The binder covers a largely hydrophobic, helical surface on its target, a GIY-YIG domain-containing protein from Gammaproteobacteria. It is a minibinder of 76 residues, and each mutant is made from the best design so far and compared with it. All structures and outcomes here are computed, not measured.

Target: MKSALLEELVGAVEHTASLSKDWFIQNSSGIDRTVFFERNGLGDNGTGAVYAYFDTEGTCLYVGQTGRRVKARLHDKTSPHKDKGWWEQWSEMRFVQEPEESSRLLLEMLLIQAYKPSHNSKPKPIDLPLWLQS

Starting binder: MVKDLAKKIRKKLEKMPEKEIEKLIKSAIKKAKKPKPDDWSSIRKAFQDLFLLFYILAEYLGNPPFSEIFARFFGR

In silico complex, binder last:
């Protein structure tokens, strides 16, 4: 198989990730850090979201997803992120509701590829992609 | 369930000329350029098709470039 075709295939995957990033920016809710920590700063949201945290320069620090309510998962007391070094660096977070798990996992993966966030740990091994099972 | 689908597609690919496999890859690449940024459903569909092809090529060919690409994007 030609190496030029392989490079074009990589480019197509990268293009899809870039489209997902563009979609995420257009469709996500942005919340400043100060508003985030207010009692009702995240509002009353349904379950399932994909989210990202950004510093004051607009650099993406972390991308994640949750199957729980956004408020319940990301609130300071229960957040799995509160002990991470980047947790004090972010100034804005953005999130989008997505109740379907396969879509959440796919979008998370595409955003990680597009943003290349500085504080996501090593990519999780994909044993069996759930979004291929639907 | 993905293993069963991948096994069926691998059997088809084993019988296909390399030029036909290249046509499938080119078709998937072309489809991946059609989605608009405001249409998540179409982006998702294009990537799912592209990823399935990637996964099978990594399994079917055992090709180091495909395996390296797969690990880069999917943590394998």
């Amino acid at each position: 198989m030609k190496s030029a075709l392989l490079e074009e295939l990589v480019g197509a995957v990268e293009h899809t990730a870039s489209l997902s990033k563009d979609w995420f920016i257009q469709n996500s809710s942005g919340i400043d850090r100060t508003v985030f920590f207010e009692r009702n700063g995240l509002g009353d949201n349904g379950t399932g979201a994909v989210y990202a945290y950004f510093d004051t320069e607009g650099t993406c620090l972390y991308v994640g997803q949750t199957g729980r309510r956004v408020k319940a998962r990301l609130h300071d007391k229960t957040s799995p992120h509160k002990d991470k070094g980047w947790w004090e660096q972010w100034s804005e977070m953005r999130f989008v509701q997505e109740p379907e798990e396969s879509s959440r996992l796919l979008l998370e993966m595409l955003l990680i590829q597009a943003y290349k966030p500085s504080h996501n740990s090593k990519p999780k091994p994909i044993d069996l992609p759930l979004w291929l099972q639907s | 369930m993905v293993k069963d689908l991948a096994k069926k597609i691998r059997k088809k690919l084993e019988k296909m000329p390399e030029k036909e496999i290249e046509k499938l890859i080119k078709s998937a690449i072309k489809k991946a350029k059609k989605p608009k940024p405001d249409d998540w459903s179409s982006i998702r569909k294009a990537f799912q098709d592209l990823f399935l092809l990637f996964y099978i090529l990594a399994e079917y060919l055992g090709n180091p470039p495909f395996s390296e690409i797969f690990a880069r994007f999917f943590g394998r």

## Mutant 1

Problem. Binder E22 touches target L5, I29 touches target E8, L9 and A12, and F66 touches target L6. Would the E22G, I29S, F66Y mutant be a stronger or a weaker candidate for binding?

Solution. Weaker, the prediction suggests, and no reliable pose emerges. Glycine and serine plausibly strip away nonpolar contact with the target's first helix, though no swap is isolated.

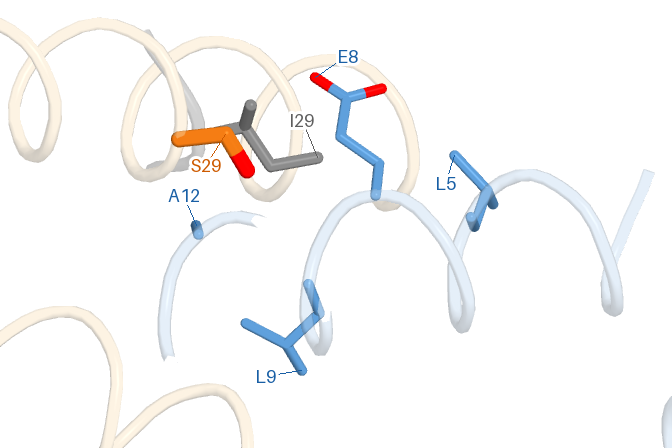
I29S beside target L5, E8, L9 and A12, with the old side chain gray, the new one orange and target residues blue. In every panel, a dashed line is a polar contact in that particular model; some don't hold up in repeat predictions, and the text doesn't count them.

## Mutant 2

Problem. Binder P37 rests against target L19, and F73 against target V13 and Q113. What happens to binding with P37L and F73N?

Solution. Predicted binding stays about level, and the swaps are dropped. In a shifted pose, L37 keeps target L19 and N73 meets target V10, suggesting that neither original side chain is essential.

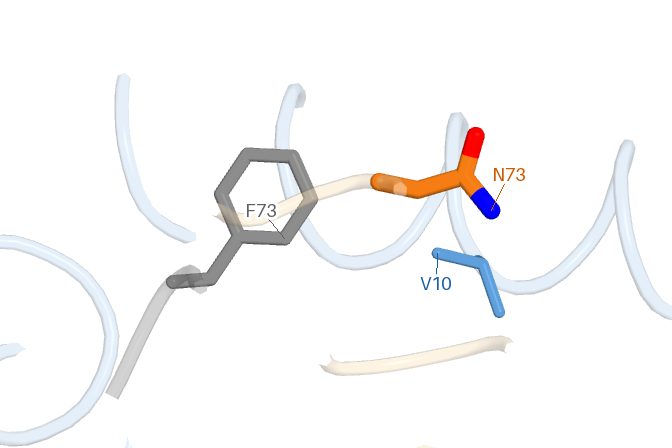
F73N near target V10, with the old binder overlaid on the new pose.

## Mutant 3

Problem. Binder I69 contacts target V10, while G75 grazes target P123. Are I69R and G75K likely to strengthen binding?

Solution. No, they are predicted to be neutral, and neither is kept. The pose moves, and R69 lies against target P123 and hydrogen-bonds to the backbone of target K124. K75 finds no partner and binder F47 leaves target V13, so gains and losses may cancel.

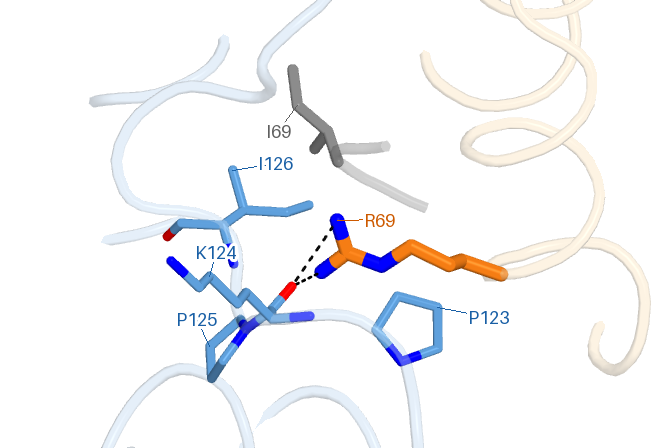
I69R near target P123, K124, P125 and I126, with the old binder overlaid on the new pose.

## Mutant 4

Problem. Binder P35 brushes target L19, and F51 contacts target L132. Do P35K and F51Q make a stronger or a weaker candidate?

Solution. Weaker, by prediction, with the binder's placement uncertain. Polar glutamine may be a poor substitute for a ring against leucine, although P35K could also contribute.

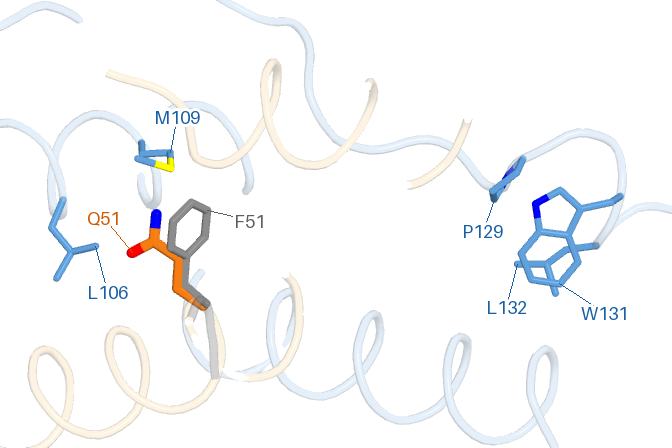
F51Q with target L106, M109, P129, W131 and L132.

## Mutant 5

Problem. Binder E18 hydrogen-bonds to the backbone of target M1, and I43 touches target L19. What do E18G and I43F do to binding?

Solution. Predicted binding deteriorates, and the complex cannot be modelled with confidence. Glycine has no side chain to make that bond, and phenylalanine may crowd the space that isoleucine fills.

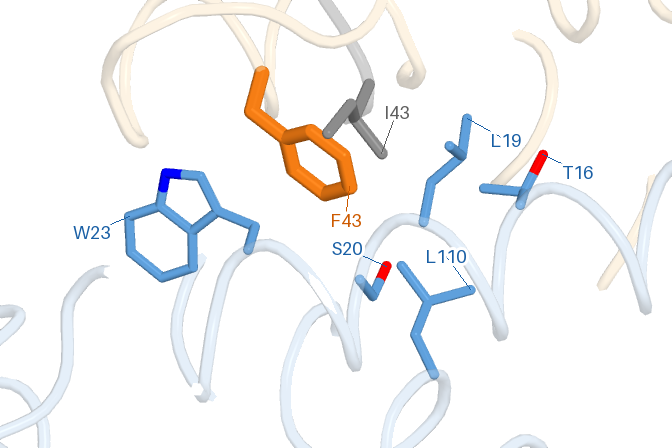
I43F with target T16, L19, S20, W23 and L110.

## Mutant 6

Problem. Binder K26 lies along target L5. Is K26R likely to strengthen binding?

Solution. No, the prediction is neutral, so lysine stays. Arginine preserves the contact, presumably through its similar hydrocarbon stem, but its positive charge sits near that of target K2. Binder Q48 gains target L106 without evident benefit.

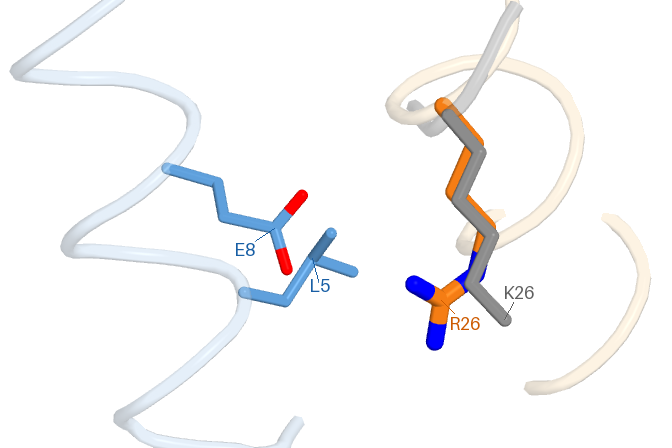
K26R beside target L5 and E8.

## Mutant 7

Problem. Binder A32 lightly touches target A12, H15 and T16. Would A32G be a stronger or a weaker candidate?

Solution. Weaker, according to the model, which finds no dependable pose. Glycine removes a methyl group facing the target and tends to destabilize helices, and either effect could matter.

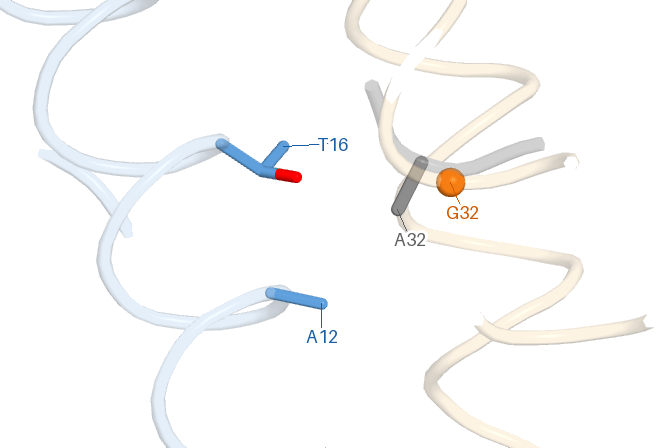
A32G opposite target A12 and T16.

## Mutant 8

Problem. Binder P35 skims target L19, and F54 contacts target L9 and V13. How does binding respond to P35A and F54Y?

Solution. Predicted binding improves, making this the best design so far. A35 still skims target L19, while Y54 has no consistent partner. The binder settles differently, bringing its L5 to target L128, its I9 to target L132 and its K33 into a salt bridge with target E8. The gain may come from this repositioning, and neither swap can claim it alone.

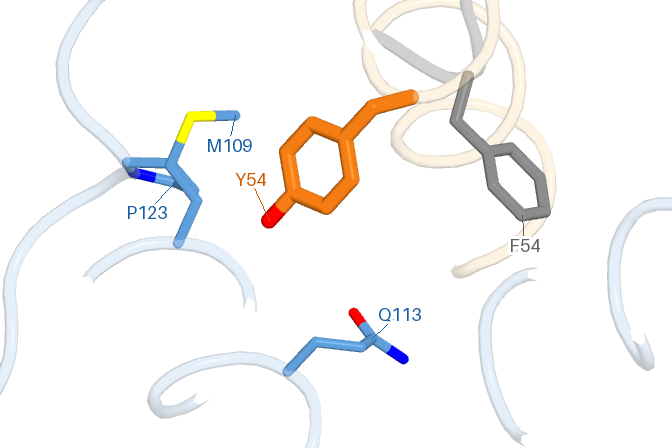
F54Y near target M109, Q113 and P123, with the old binder overlaid on the new pose.

## Mutant 9

Problem. Binder I9 touches target L132, I29 touches target E8, L9 and A12, and F51 now reaches target M109, I126 and P129. Are I9L, I29Q and F51I likely to strengthen binding?

Solution. No, they are predicted to weaken it. The pose shifts, binder L9 loses touch, Q29 retains only target A12, and I51 meets target L106 and M109. The salt bridge to target E8 also breaks. Thinner hydrophobic coverage is a plausible cause.

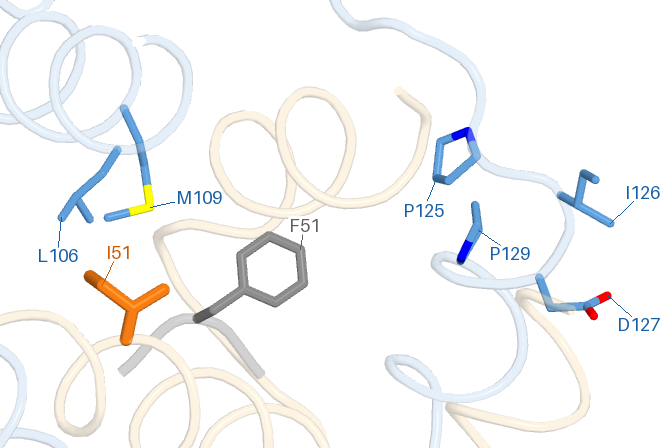
F51I with target L106, M109, P125, I126, D127 and P129.

## Mutant 10

Problem. Binder Q48 contacts target L106, D49 grazes target W131, and L50 contacts target V13. Is the Q48R, D49E, L50R mutant a stronger or a weaker candidate?

Solution. Weaker, the calculation indicates. The binder moves, and none of the new side chains holds a contact. Arginines probably suit this leucine and valine surface poorly, since burying a charge without a partner is costly.

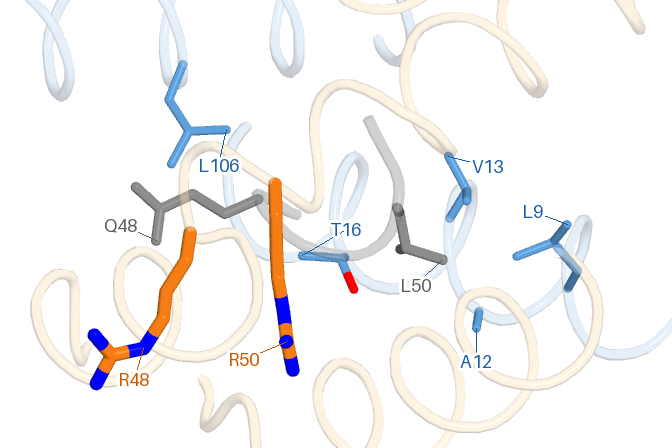
Q48R and L50R with target L9, A12, V13, T16 and L106.

## Mutant 11

Problem. Binder K3, D4 and L53 have no lasting contact with the target. What happens to binding with K3D, D4E and L53A?

Solution. Predicted binding improves, and all three swaps are carried forward. A53 just reaches target L9, while D3 and E4 remain unengaged. In the adjusted pose, binder R44 gains a hydrogen bond to target S103, but K33 loses its salt bridge. These contacts do not clearly explain the gain.

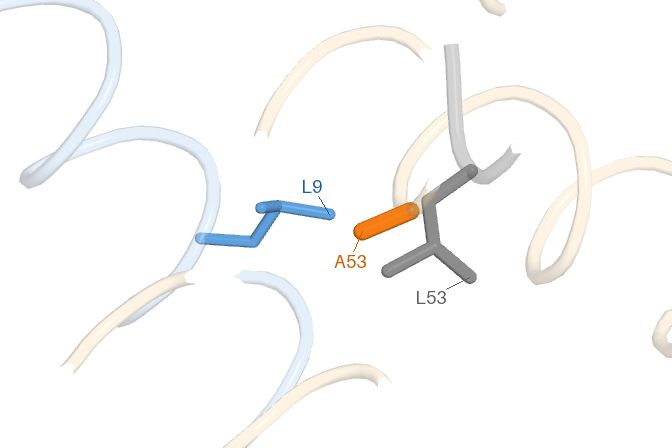
L53A near target L9, with the old binder overlaid on the new pose.

## Mutant 12

Problem. Binder F73 by now has no regular partner on the target. Is F73L likely to strengthen binding?

Solution. Yes, by prediction, and it becomes the best design so far. With a shift in pose, L73 nestles against target S102, L105 and L106. A smaller, branched hydrophobic side chain apparently fits this helical patch better than the flat ring.

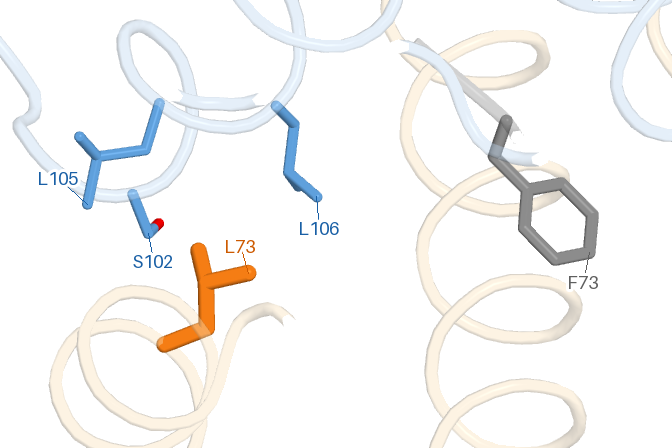
F73L with target S102, L105 and L106, with the old binder overlaid on the new pose.

## Mutant 13

Problem. Binder V2, K33 and G75 make no persistent target contacts. Would V2M, K33Y and G75N give a stronger or a weaker candidate?

Solution. Neither; the predictions are about equivalent, and the swaps are set aside. Y33 lies against target A12 and H15, and binder Y60 picks up target M1, while M2 and N75 stay free. The added contacts may be too peripheral to help.

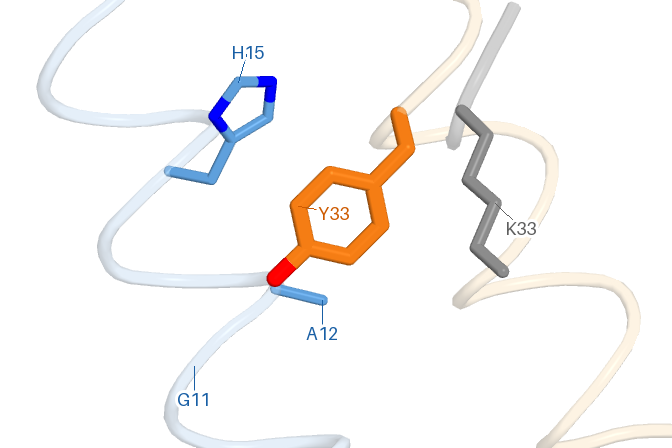
K33Y beside target G11, A12 and H15.

## Mutant 14

Problem. Binder V2 and K33 again start without steady partners. What do V2M and K33Y do to binding when G75 is left alone?

Solution. Predicted binding again stays level, and neither is kept. Y33 touches the same residues and adds a hydrogen bond to the backbone of target G11. The matching outcomes suggest that G75N matters little.

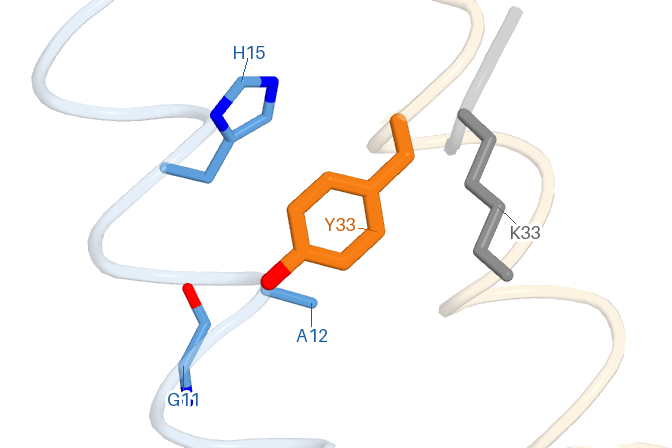
K33Y with target G11, A12 and H15.

## Mutant 15

Problem. Binder R44 hydrogen-bonds to target S103 and touches target L106, while A46 brushes target T16. Are R44E and A46L likely to strengthen binding?

Solution. No, they are predicted to weaken it greatly. E44 keeps the hydrogen bond but leaves target L106, and L46 grazes target T16 and L19. The pose changes, pulling binder E18 and I21 off target M1. The larger leucine may wedge the helices apart, though this pair cannot establish that.

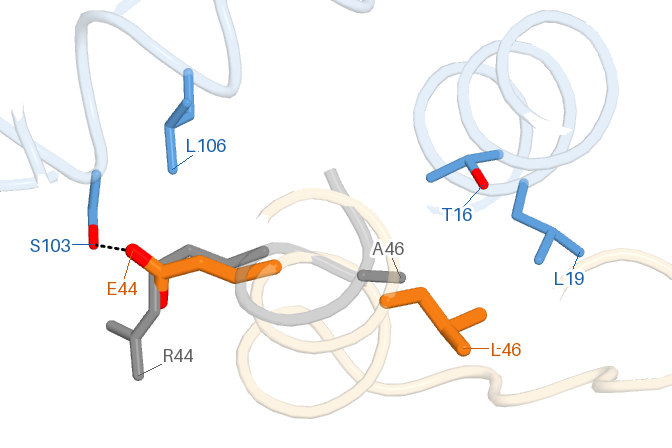
R44E and A46L with target T16, L19, S103 and L106.

## Mutant 16

Problem. Binder W40 spans target W23, S103, L107 and L110, and L61 skims target W131 and L132. Do W40V and L61A make a stronger or a weaker candidate?

Solution. Weaker, as modelled. In a shifted pose, V40 reaches only target W23 and A61 touches nothing consistently, although binder R44 gains a salt bridge with target E98. Valine probably leaves much of the tryptophan's pocket empty.

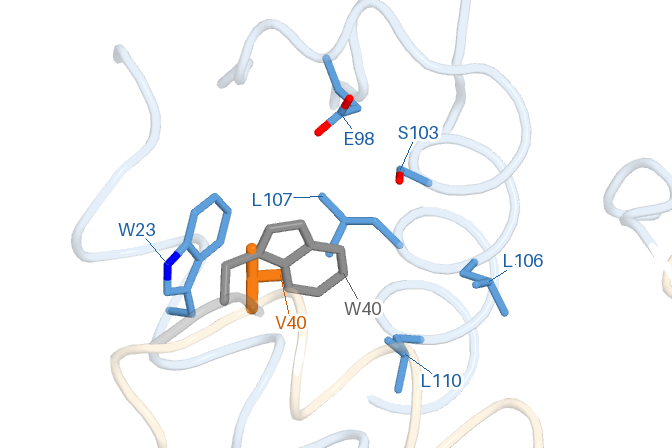
W40V with target W23, E98, S103, L106, L107 and L110.

## Mutant 17

Problem. Binder S67 has no stable contact with the target. What happens to binding with S67R?

Solution. Predicted binding deteriorates sharply. R67 makes no stable contact either, so the interface offers no explanation. An effect on the binder's own fold is one possibility.

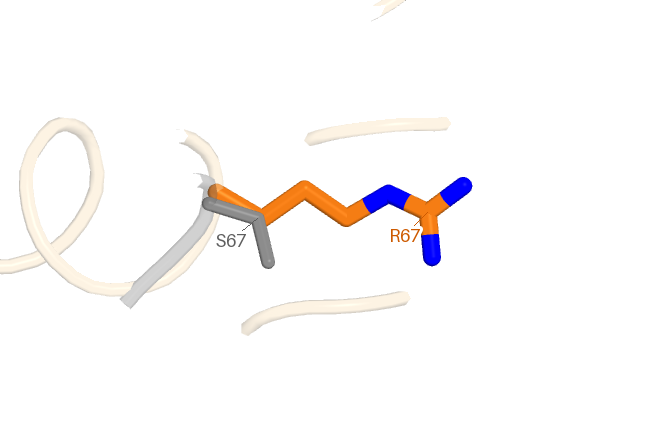
S67R, with the old binder overlaid on the new pose and no target residue close enough to draw.

## Mutant 18

Problem. Binder R44 hydrogen-bonds to target S103 and touches target L106, while I56 has no steady target contact. Are R44E and I56A likely to strengthen binding?

Solution. Yes, the prediction improves, and both swaps are kept. E44 retains the hydrogen bond and the contact with target L106, A56 stays off the target, and binder L50 gains target T16. Since R44E appears here too, A46L becomes the likelier cause of the loss in mutant 15. The present gain cannot be assigned to either swap alone.

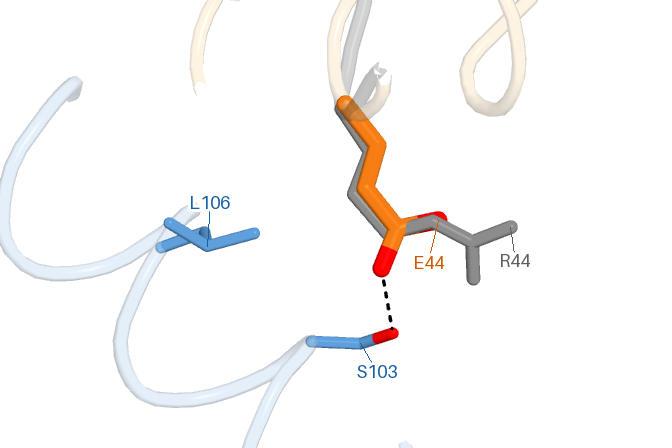
R44E beside target S103 and L106.

## What the target wants

Mutant 18 is the best design overall, with a confidently modelled interface and far better predicted binding than the start. It carries K3D, D4E, P35A, R44E, L53A, F54Y, I56A and F73L.

Final binder: MVDELAKKIRKKLEKMPEKEIEKLIKSAIKKAKKAKPDDWSSIEKAFQDLFLAYYALAEYLGNPPFSEIFARLFGR

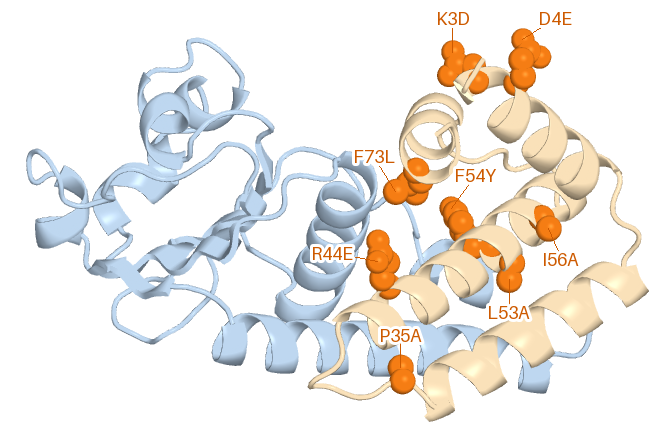
The final complex, with the target pale blue, the binder pale orange and side chains that differ from the start as orange spheres.

The predictions favor hydrophobic side chains across two neighboring patches. Binder I25, I29 and L50 cover the target's first helix around L5, L9, A12 and V13, with I43 further along at target L19 and W23. Binder F47, F51, I69 and L73 cover the patch around target L105, L106 and M109, and the large ring of W40 bridges target W23, L107 and L110. The clearest single gain is leucine in place of phenylalanine at binder position 73.

Polar groups complete the modelled interface. Binder E18 and Y54 hydrogen-bond to the backbones of target M1 and P125, respectively, and E44 to target S103. Binder K33 forms a salt bridge with target E8, and R72 with target E101.

The predictions disfavor glycine at binder position 32 and arginine at 67. Less certainly, because the swaps came in groups, they argue against polar or charged residues at 29, 50 and 51, a smaller side chain at 40, and extra bulk at 43 or 46.